Nanobody design against an archaeal PPC domain-containing protein

The target is a PPC domain-containing protein from Archaea: MSTNYTVILDDNEDIFSALETFAKENEITYGMIISAKGAIKHFDIISHGQRGTVEKINYKREFEVNALSGKIDVKDGGIRIKMNALVSSSGFTPITGELLNGKVAGSLQIVIRKVDMKKMIEA

The starting nanobody, numbered sequentially like the target, is: QVQLQESGGGLVQPGGSLRLSCAASGRGGYSPRMGWFRQAPGKGREFVASINFNLGKTDYTDSVKGRFTISRDNAKNTMYLQMNNLKPEDTATYYCARKTRPSSITSPSSYGHWGQGTQVTVSS

This is the structural model for those sequences.
Amino acid sequence: MSTNYTVILDDNEDIFSALETFAKENEITYGMIISAKGAIKHFDIISHGQRGTVEKINYKREFEVNALSGKIDVKDGGIRIKMNALVSSSGFTPITGELLNGKVAGSLQIVIRKVDMKKMIEA
Amino acid sequence: QVQLQESGGGLVQPGGSLRLSCAASGRGGYSPRMGWFRQAPGKGREFVASINFNLGKTDYTDSVKGRFTISRDNAKNTMYLQMNNLKPEDTATYYCARKTRPSSITSPSSYGHWGQGTQVTVSS
């Protein structure tokens, strides 16, 4: 019905490119990003400001990943990855929002649940 | 399940060369970091070399630097180890491995997927 996978990434790896490769290797048609442990750098994050303003903010320094969630699915023959992150760093208020890109700082471990949508629909 | 299959081992004279291959297939967790380890009789597994398939970055243990070259072919999902100027001390079973834990790239405990091994024997 569902299977948990662990993705282990090294320093400087591009997170989205690596997840795309993971999804292709494991023939993911639908996956849930459950959690992560590690840190990221050189990332863009989108958050909503007061009254619906949308802010895209670039951070070059390292932030610890406190939470990561999202989905991996297939649209029009391509892999689509959408993620929201909660990240922290000394001297900064914790940041939350949609993660658009980023690189691994040191290491990053991501837990992903593959869901077989065919089996769920047929049940 | 990730499947790893080594090939290319054999018997060579000192100073000779061998090229090991490790083909990866199957499904499982993911890490672009793969490596070669070796084990002589009565010893633990020793780190030889590693490569990150996405970045192309390589790492080698000191005793093989300049003699061994690790490489990969992303299209074939295959890792190679070119071993030149082989010495009797290089005699061991060589294992390919794929990292499954975020710990050190040189520690066998960081790798959860292993091939069956291929024997390399360097003797006159």

All structures and binding outcomes here are computed, and none is measured.

What does Y30T do? The binder's Tyr30, in CDR1, makes backbone hydrogen bonds with target Thr6 and Ile8 and packs against Val7, Leu9, Thr21, Phe22 and Glu25. The variant is a poorer predicted binder, so the starting design remains the current lead. No reliable pose emerges, probably because threonine is too small to span this largely nonpolar patch between strand and helix.

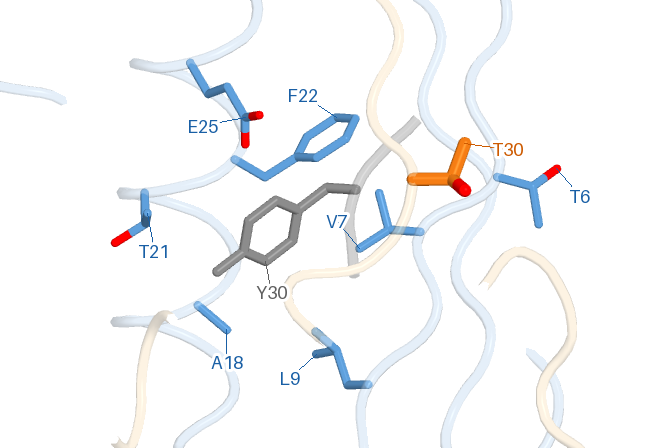
Y30T near target Val7, Thr21, Phe22 and Glu25, with the old side chain gray, the new one orange and target residues blue. Dashes in these pictures mark polar contacts in a single prediction; some don't hold up in repeat predictions, and the text doesn't count them.

How does N52T+R98N fare? The binder's Asn52, in CDR2, hydrogen-bonds to target Asp10 and Glu13, while Arg98, in CDR3, forms a salt bridge with target Glu25. The pair is expected to hurt and is dropped. The model cannot place it with confidence. Both changes alter partners of acidic residues, so either could be responsible.

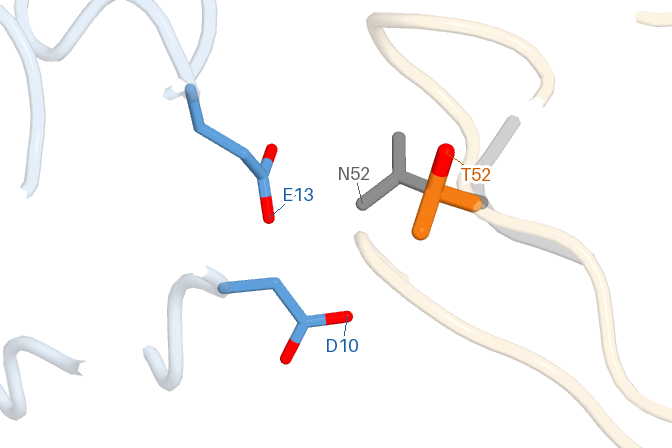
N52T, laid onto the earlier pose, beside target Asp10 and Glu13.

What follows from G28A+R33K? In the binder's CDR1, the Gly28 backbone hydrogen-bonds to target Asn26, and Arg33 forms a salt bridge with target Asp10. This variant scores below the current lead and is set aside. Its pose is uncertain. Alanine may restrict the loop, or lysine may fit less well despite keeping the charge.

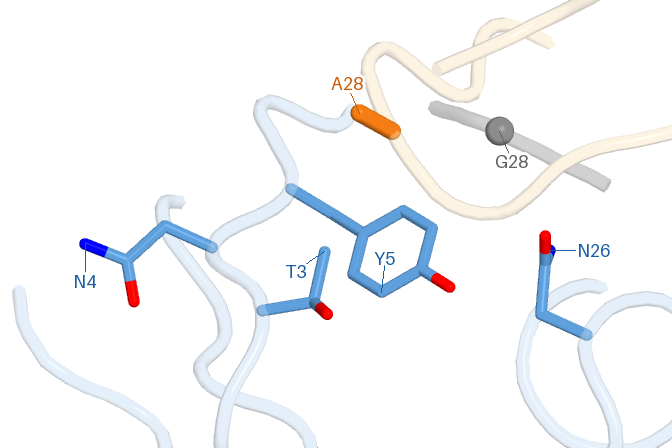
G28A beside target Tyr5 and Asn26.

Does T100L matter? The binder's Thr100, in CDR3, only grazes target Ile8. The change brings a predicted gain and joins the current lead. Leucine also touches Ile8 only lightly. A nonpolar neighbour may suit isoleucine, but the contacts do not explain the gain.

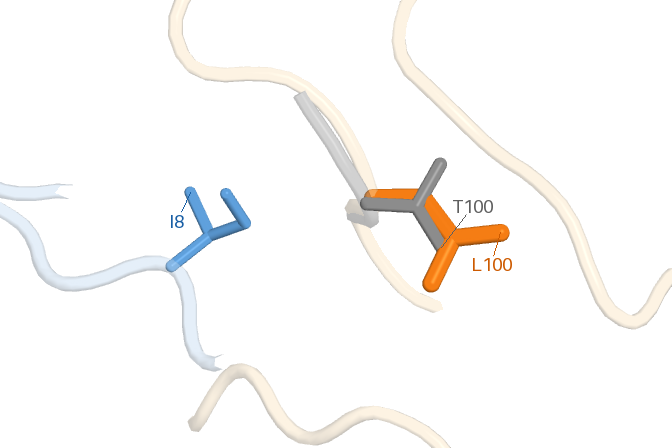
T100L beside target Ile8.

What happens with R27Q+R33S? The binder's Arg27, in CDR1, rests on target Asn26 and forms a salt bridge with Glu27, with the like-charged Lys114 nearby. Binder Arg33 pairs with target Asp10. The modelled interaction gets stronger, and both changes are kept. Gln27 lies against target Thr3 and Tyr5, Ser33 hydrogen-bonds to Asp10, and the binder's Gly28 trades its bond to target Asn26 for one to Thr6. Less repulsion from Lys114 may contribute, though neither change is tested alone.

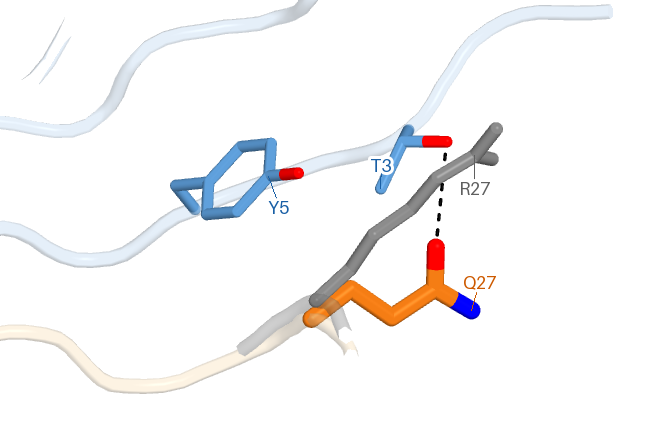
R27Q beside target Thr3 and Tyr5, with the old binder laid onto the new pose.

What about G29N+Y30R? The binder's Gly29 brushes target Thr6, while Tyr30 bonds to the target strand, packs on Val7 and Phe22 and hydrogen-bonds to Glu25. The result is a large predicted loss, and the pair is discarded. No dependable pose is found. Putting a flexible, charged arginine on the nonpolar patch is a likely cause, but Asn29 may share the blame.

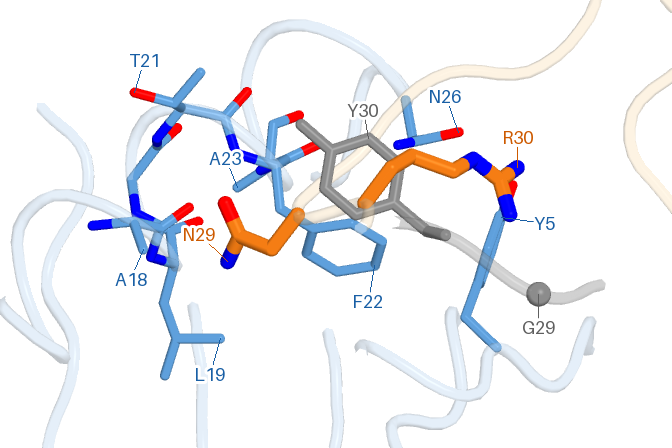
G29N+Y30R, laid onto the earlier pose, near target Tyr5, Thr21, Phe22 and Asn26.

How does G29D compare? The binder's Gly29 has only its faint contact with target Thr6. This variant is a better predicted binder and becomes the current lead. Asp29 packs against Thr6 and hydrogen-bonds to its backbone. The binder's Gln27 now reaches target Asn26 and hydrogen-bonds to Glu27 and Lys114, while Gly28 lets go of Thr6. The short aspartate plausibly holds the loop in a more favorable position.

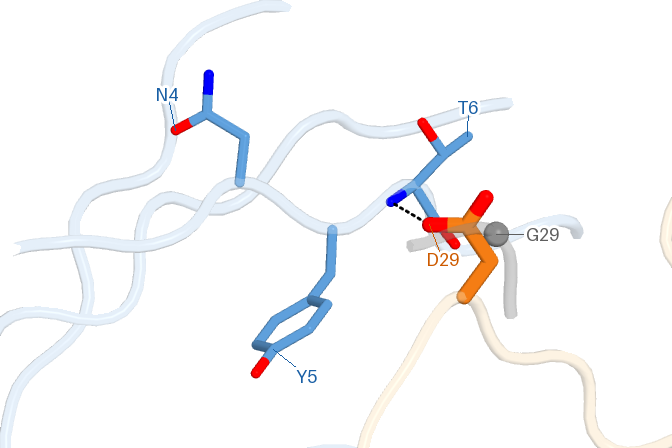
G29D beside target Asn4, Tyr5 and Thr6.

What is the effect of G28Y? In the current lead, the binder's Gly28 again makes a backbone hydrogen bond to target Asn26. The modelled interaction gets weaker, so glycine stays. Tyr28 packs on target Thr3 and Tyr5 and bonds to the Thr6 backbone, but binder Gln27 loses target Asn26, Glu27 and Lys114. The added side chain seems to shift the loop, costing more than it contributes.

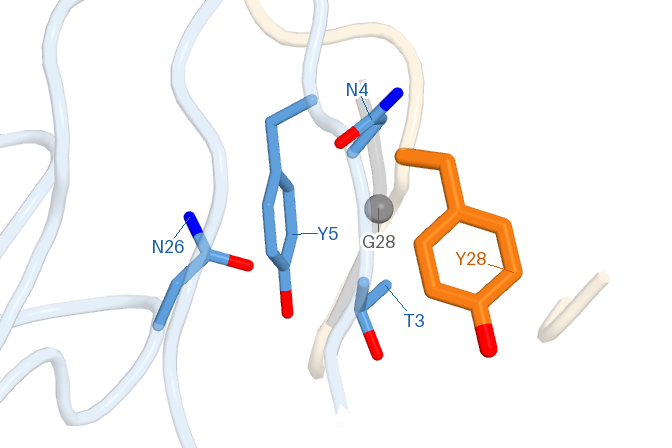
G28Y near target Thr3, Tyr5 and Asn26.

Does S109E make a difference? The binder's Ser109, in CDR3, has no consistent contact with the target. Predicted binding is about the same, and the change is not kept. Glutamate finds no steady partner either, which probably explains why the added charge matters so little.

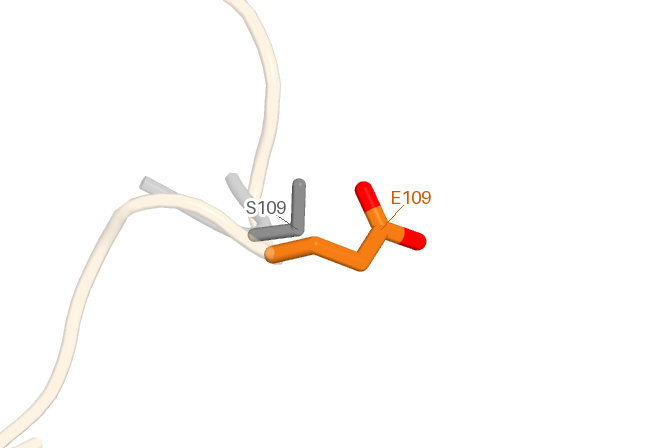
S109E, with no target residue close enough to be drawn.

Where does Y30V leave the design? The binder's Tyr30 bonds to the backbone of target Thr6 and Ile8 and lies against Thr21, Phe22 and Glu25. The variant scores far below the current lead and is rejected. Val30 keeps the backbone bonds but packs only on target Phe22, and binder Gln27 and Gly28 each lose a hydrogen bond. Being nonpolar is apparently not enough here without the reach of a large ring.

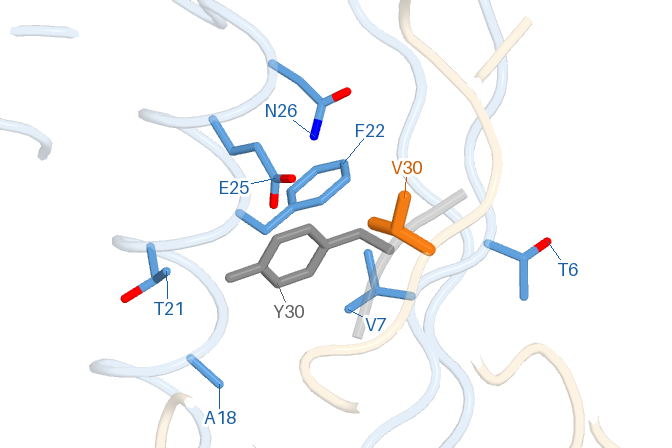
Y30V near target Thr21, Phe22 and Glu25.

What comes of N52D? The binder's Asn52 hydrogen-bonds to target Glu13. Aspartate is expected to hurt badly, and asparagine is retained. The variant has no trustworthy pose. Although the shape hardly changes, a hydrogen-bond donor becomes a negative charge, which target Glu13 and nearby Asp10 probably repel.

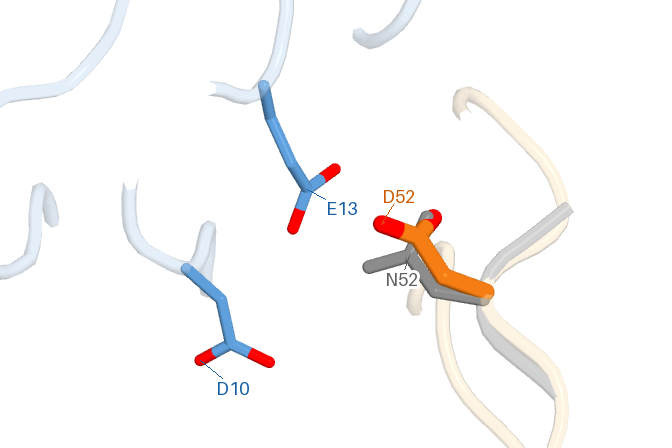
N52D, laid onto the earlier pose, beside target Asp10 and Glu13.

How does Y30W+N54R turn out? The binder's Tyr30 spans the target's strand and helix, while Asn54, in CDR2, hydrogen-bonds to target Glu13 and the Asp14 backbone. The pair scores above the current lead and is carried forward. Trp30 keeps the backbone bonds and helix packing, adding contact with target Val7 and a hydrogen bond to Glu25. Arg54 reaches the target helix, packing on Ser17 and Ala18 and hydrogen-bonding to Ser17 and Thr21. Binder Arg98 loses its salt bridge to target Glu25. The larger ring and the longer reach could both help, and their shares are unknown.

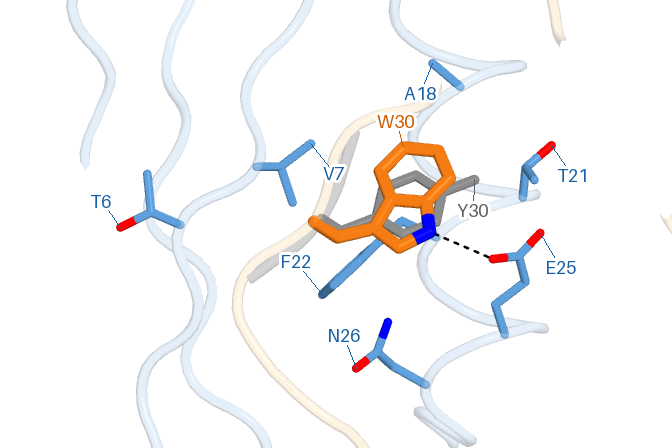
Y30W near target Val7, Thr21, Phe22 and Glu25.

What does G28R+R54G do? The binder's Gly28 bonds to target Asn26, and Arg54 holds target Ser17, Ala18 and Thr21. This is a poorer predicted binder, and the current lead stands. Arg28 touches target Thr3 and bonds to the Thr6 backbone, Gly54 makes no lasting contact, and binder Gln27 loses target Asn26, Glu27 and Lys114. The loop seems to shift as it does with G28Y, though the lost helix contacts may also count.

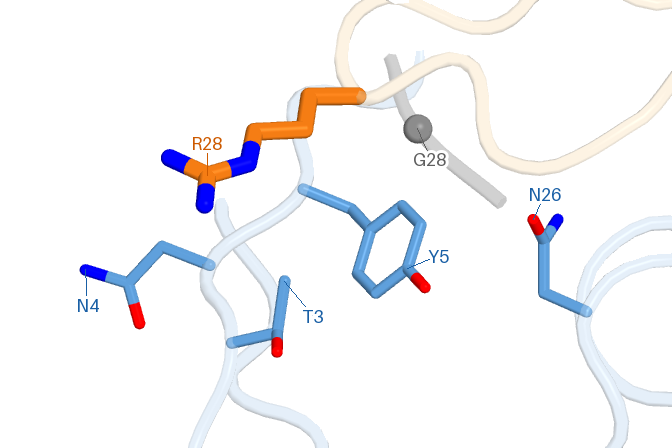
G28R near target Thr3, Tyr5 and Asn26.

Does P102V alter anything? The binder's Pro102, in CDR3, skims target Ile8, Ser107 and Gln109. The modelled interaction is essentially unchanged, so proline stays. Val102 packs on target Ser107, while binder Leu100 loses its packing on target Ile8, perhaps an even trade.

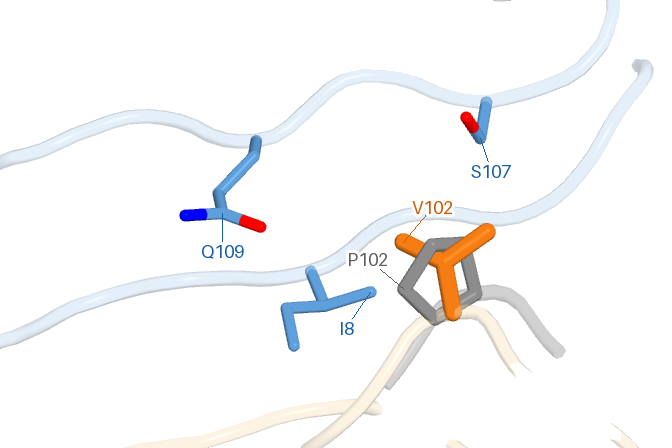
P102V near target Ile8, Ser107 and Gln109.

What happens with D29Y+R101K? The binder's Asp29 hydrogen-bonds to the target's Thr6 backbone, and Arg101, in CDR3, lightly touches target Ile8. The modelled interaction gets much weaker, and neither change is kept. Tyr29 packs on target Thr6 and Ile8 without that hydrogen bond, Lys101 has no stable contact, and binder Gln27 again loses target Asn26, Glu27 and Lys114. Losing aspartate seems the likelier cause, but the effects are not separated.

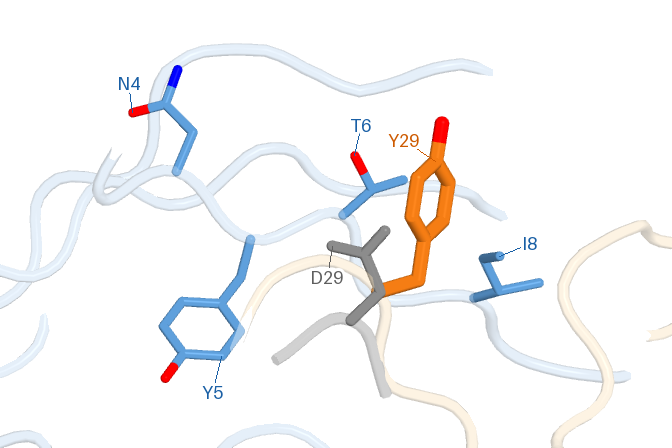
D29Y near target Thr6 and Ile8.

How does P32Y+L100S fare? The binder's Pro32, in CDR1, sits against target Leu9 and Glu13, and Leu100 packs on target Ile8. The pair brings a large predicted loss and is dropped. Tyr32 keeps Leu9 and reaches target Ala18, Thr21 and Phe22, but Ser100 hardly meets Ile8, and binder Gln27 loses the same partners as before. Replacing the compact, rigid proline may displace CDR1, while serine gives up nonpolar contact, and either could account for the loss.

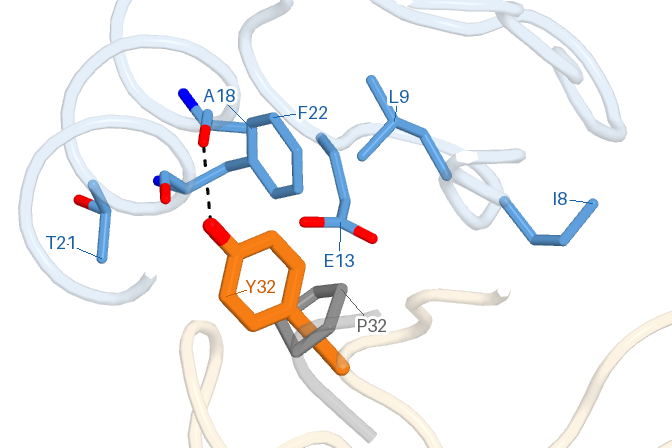
P32Y near target Leu9, Glu13, Ala18, Thr21 and Phe22.

The best design overall carries R27Q+G29D+Y30W+R33S+N54R+T100L. It is a far better predicted binder than the start, and its interface is modelled with confidence. Its sequence is: QVQLQESGGGLVQPGGSLRLSCAASGQGDWSPSMGWFRQAPGKGREFVASINFRLGKTDYTDSVKGRFTISRDNAKNTMYLQMNNLKPEDTATYYCARKLRPSSITSPSSYGHWGQGTQVTVSS

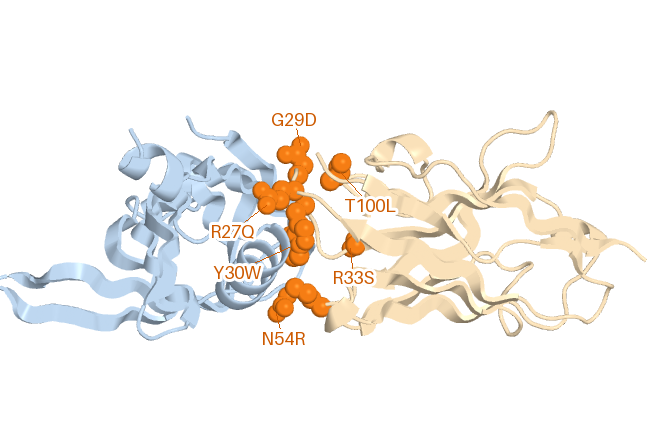
The final complex, with the target pale blue, the binder pale orange and side chains that differ from the start as orange spheres.

What does this target want from a binder? The predictions favor a CDR1 that pairs with the target strand at Thr6 and Ile8 and places a large aromatic at binder position 30, against target Val7, Thr21, Phe22 and Glu25. Around it, they favor glycine at 28 and aspartate at 29, which appear to position a neutral, polar Gln27 between target Tyr5, Glu27 and Lys114. The best design also keeps a compact proline at 32.

The target's acidic residues are met by donors and positive charges: binder Ser33 and Lys99 at Asp10, Asn52 at Glu13, and framework Arg72 at Glu25. Leucine at binder position 100 is favored beside target Ile8. A long polar side chain at 54 reaches target Ser17 and Thr21, though its benefit is never isolated.

The predictions argue against small side chains at binder position 30, bulk at 28 and negative charge at 52. Arginine at 30 and tyrosine at 29 or 32 also look unfavorable, but appear only in paired changes. New contacts tend not to pay when they cost Gln27 its hydrogen bonds, and the changes tried at 102 and 109 make little predicted difference.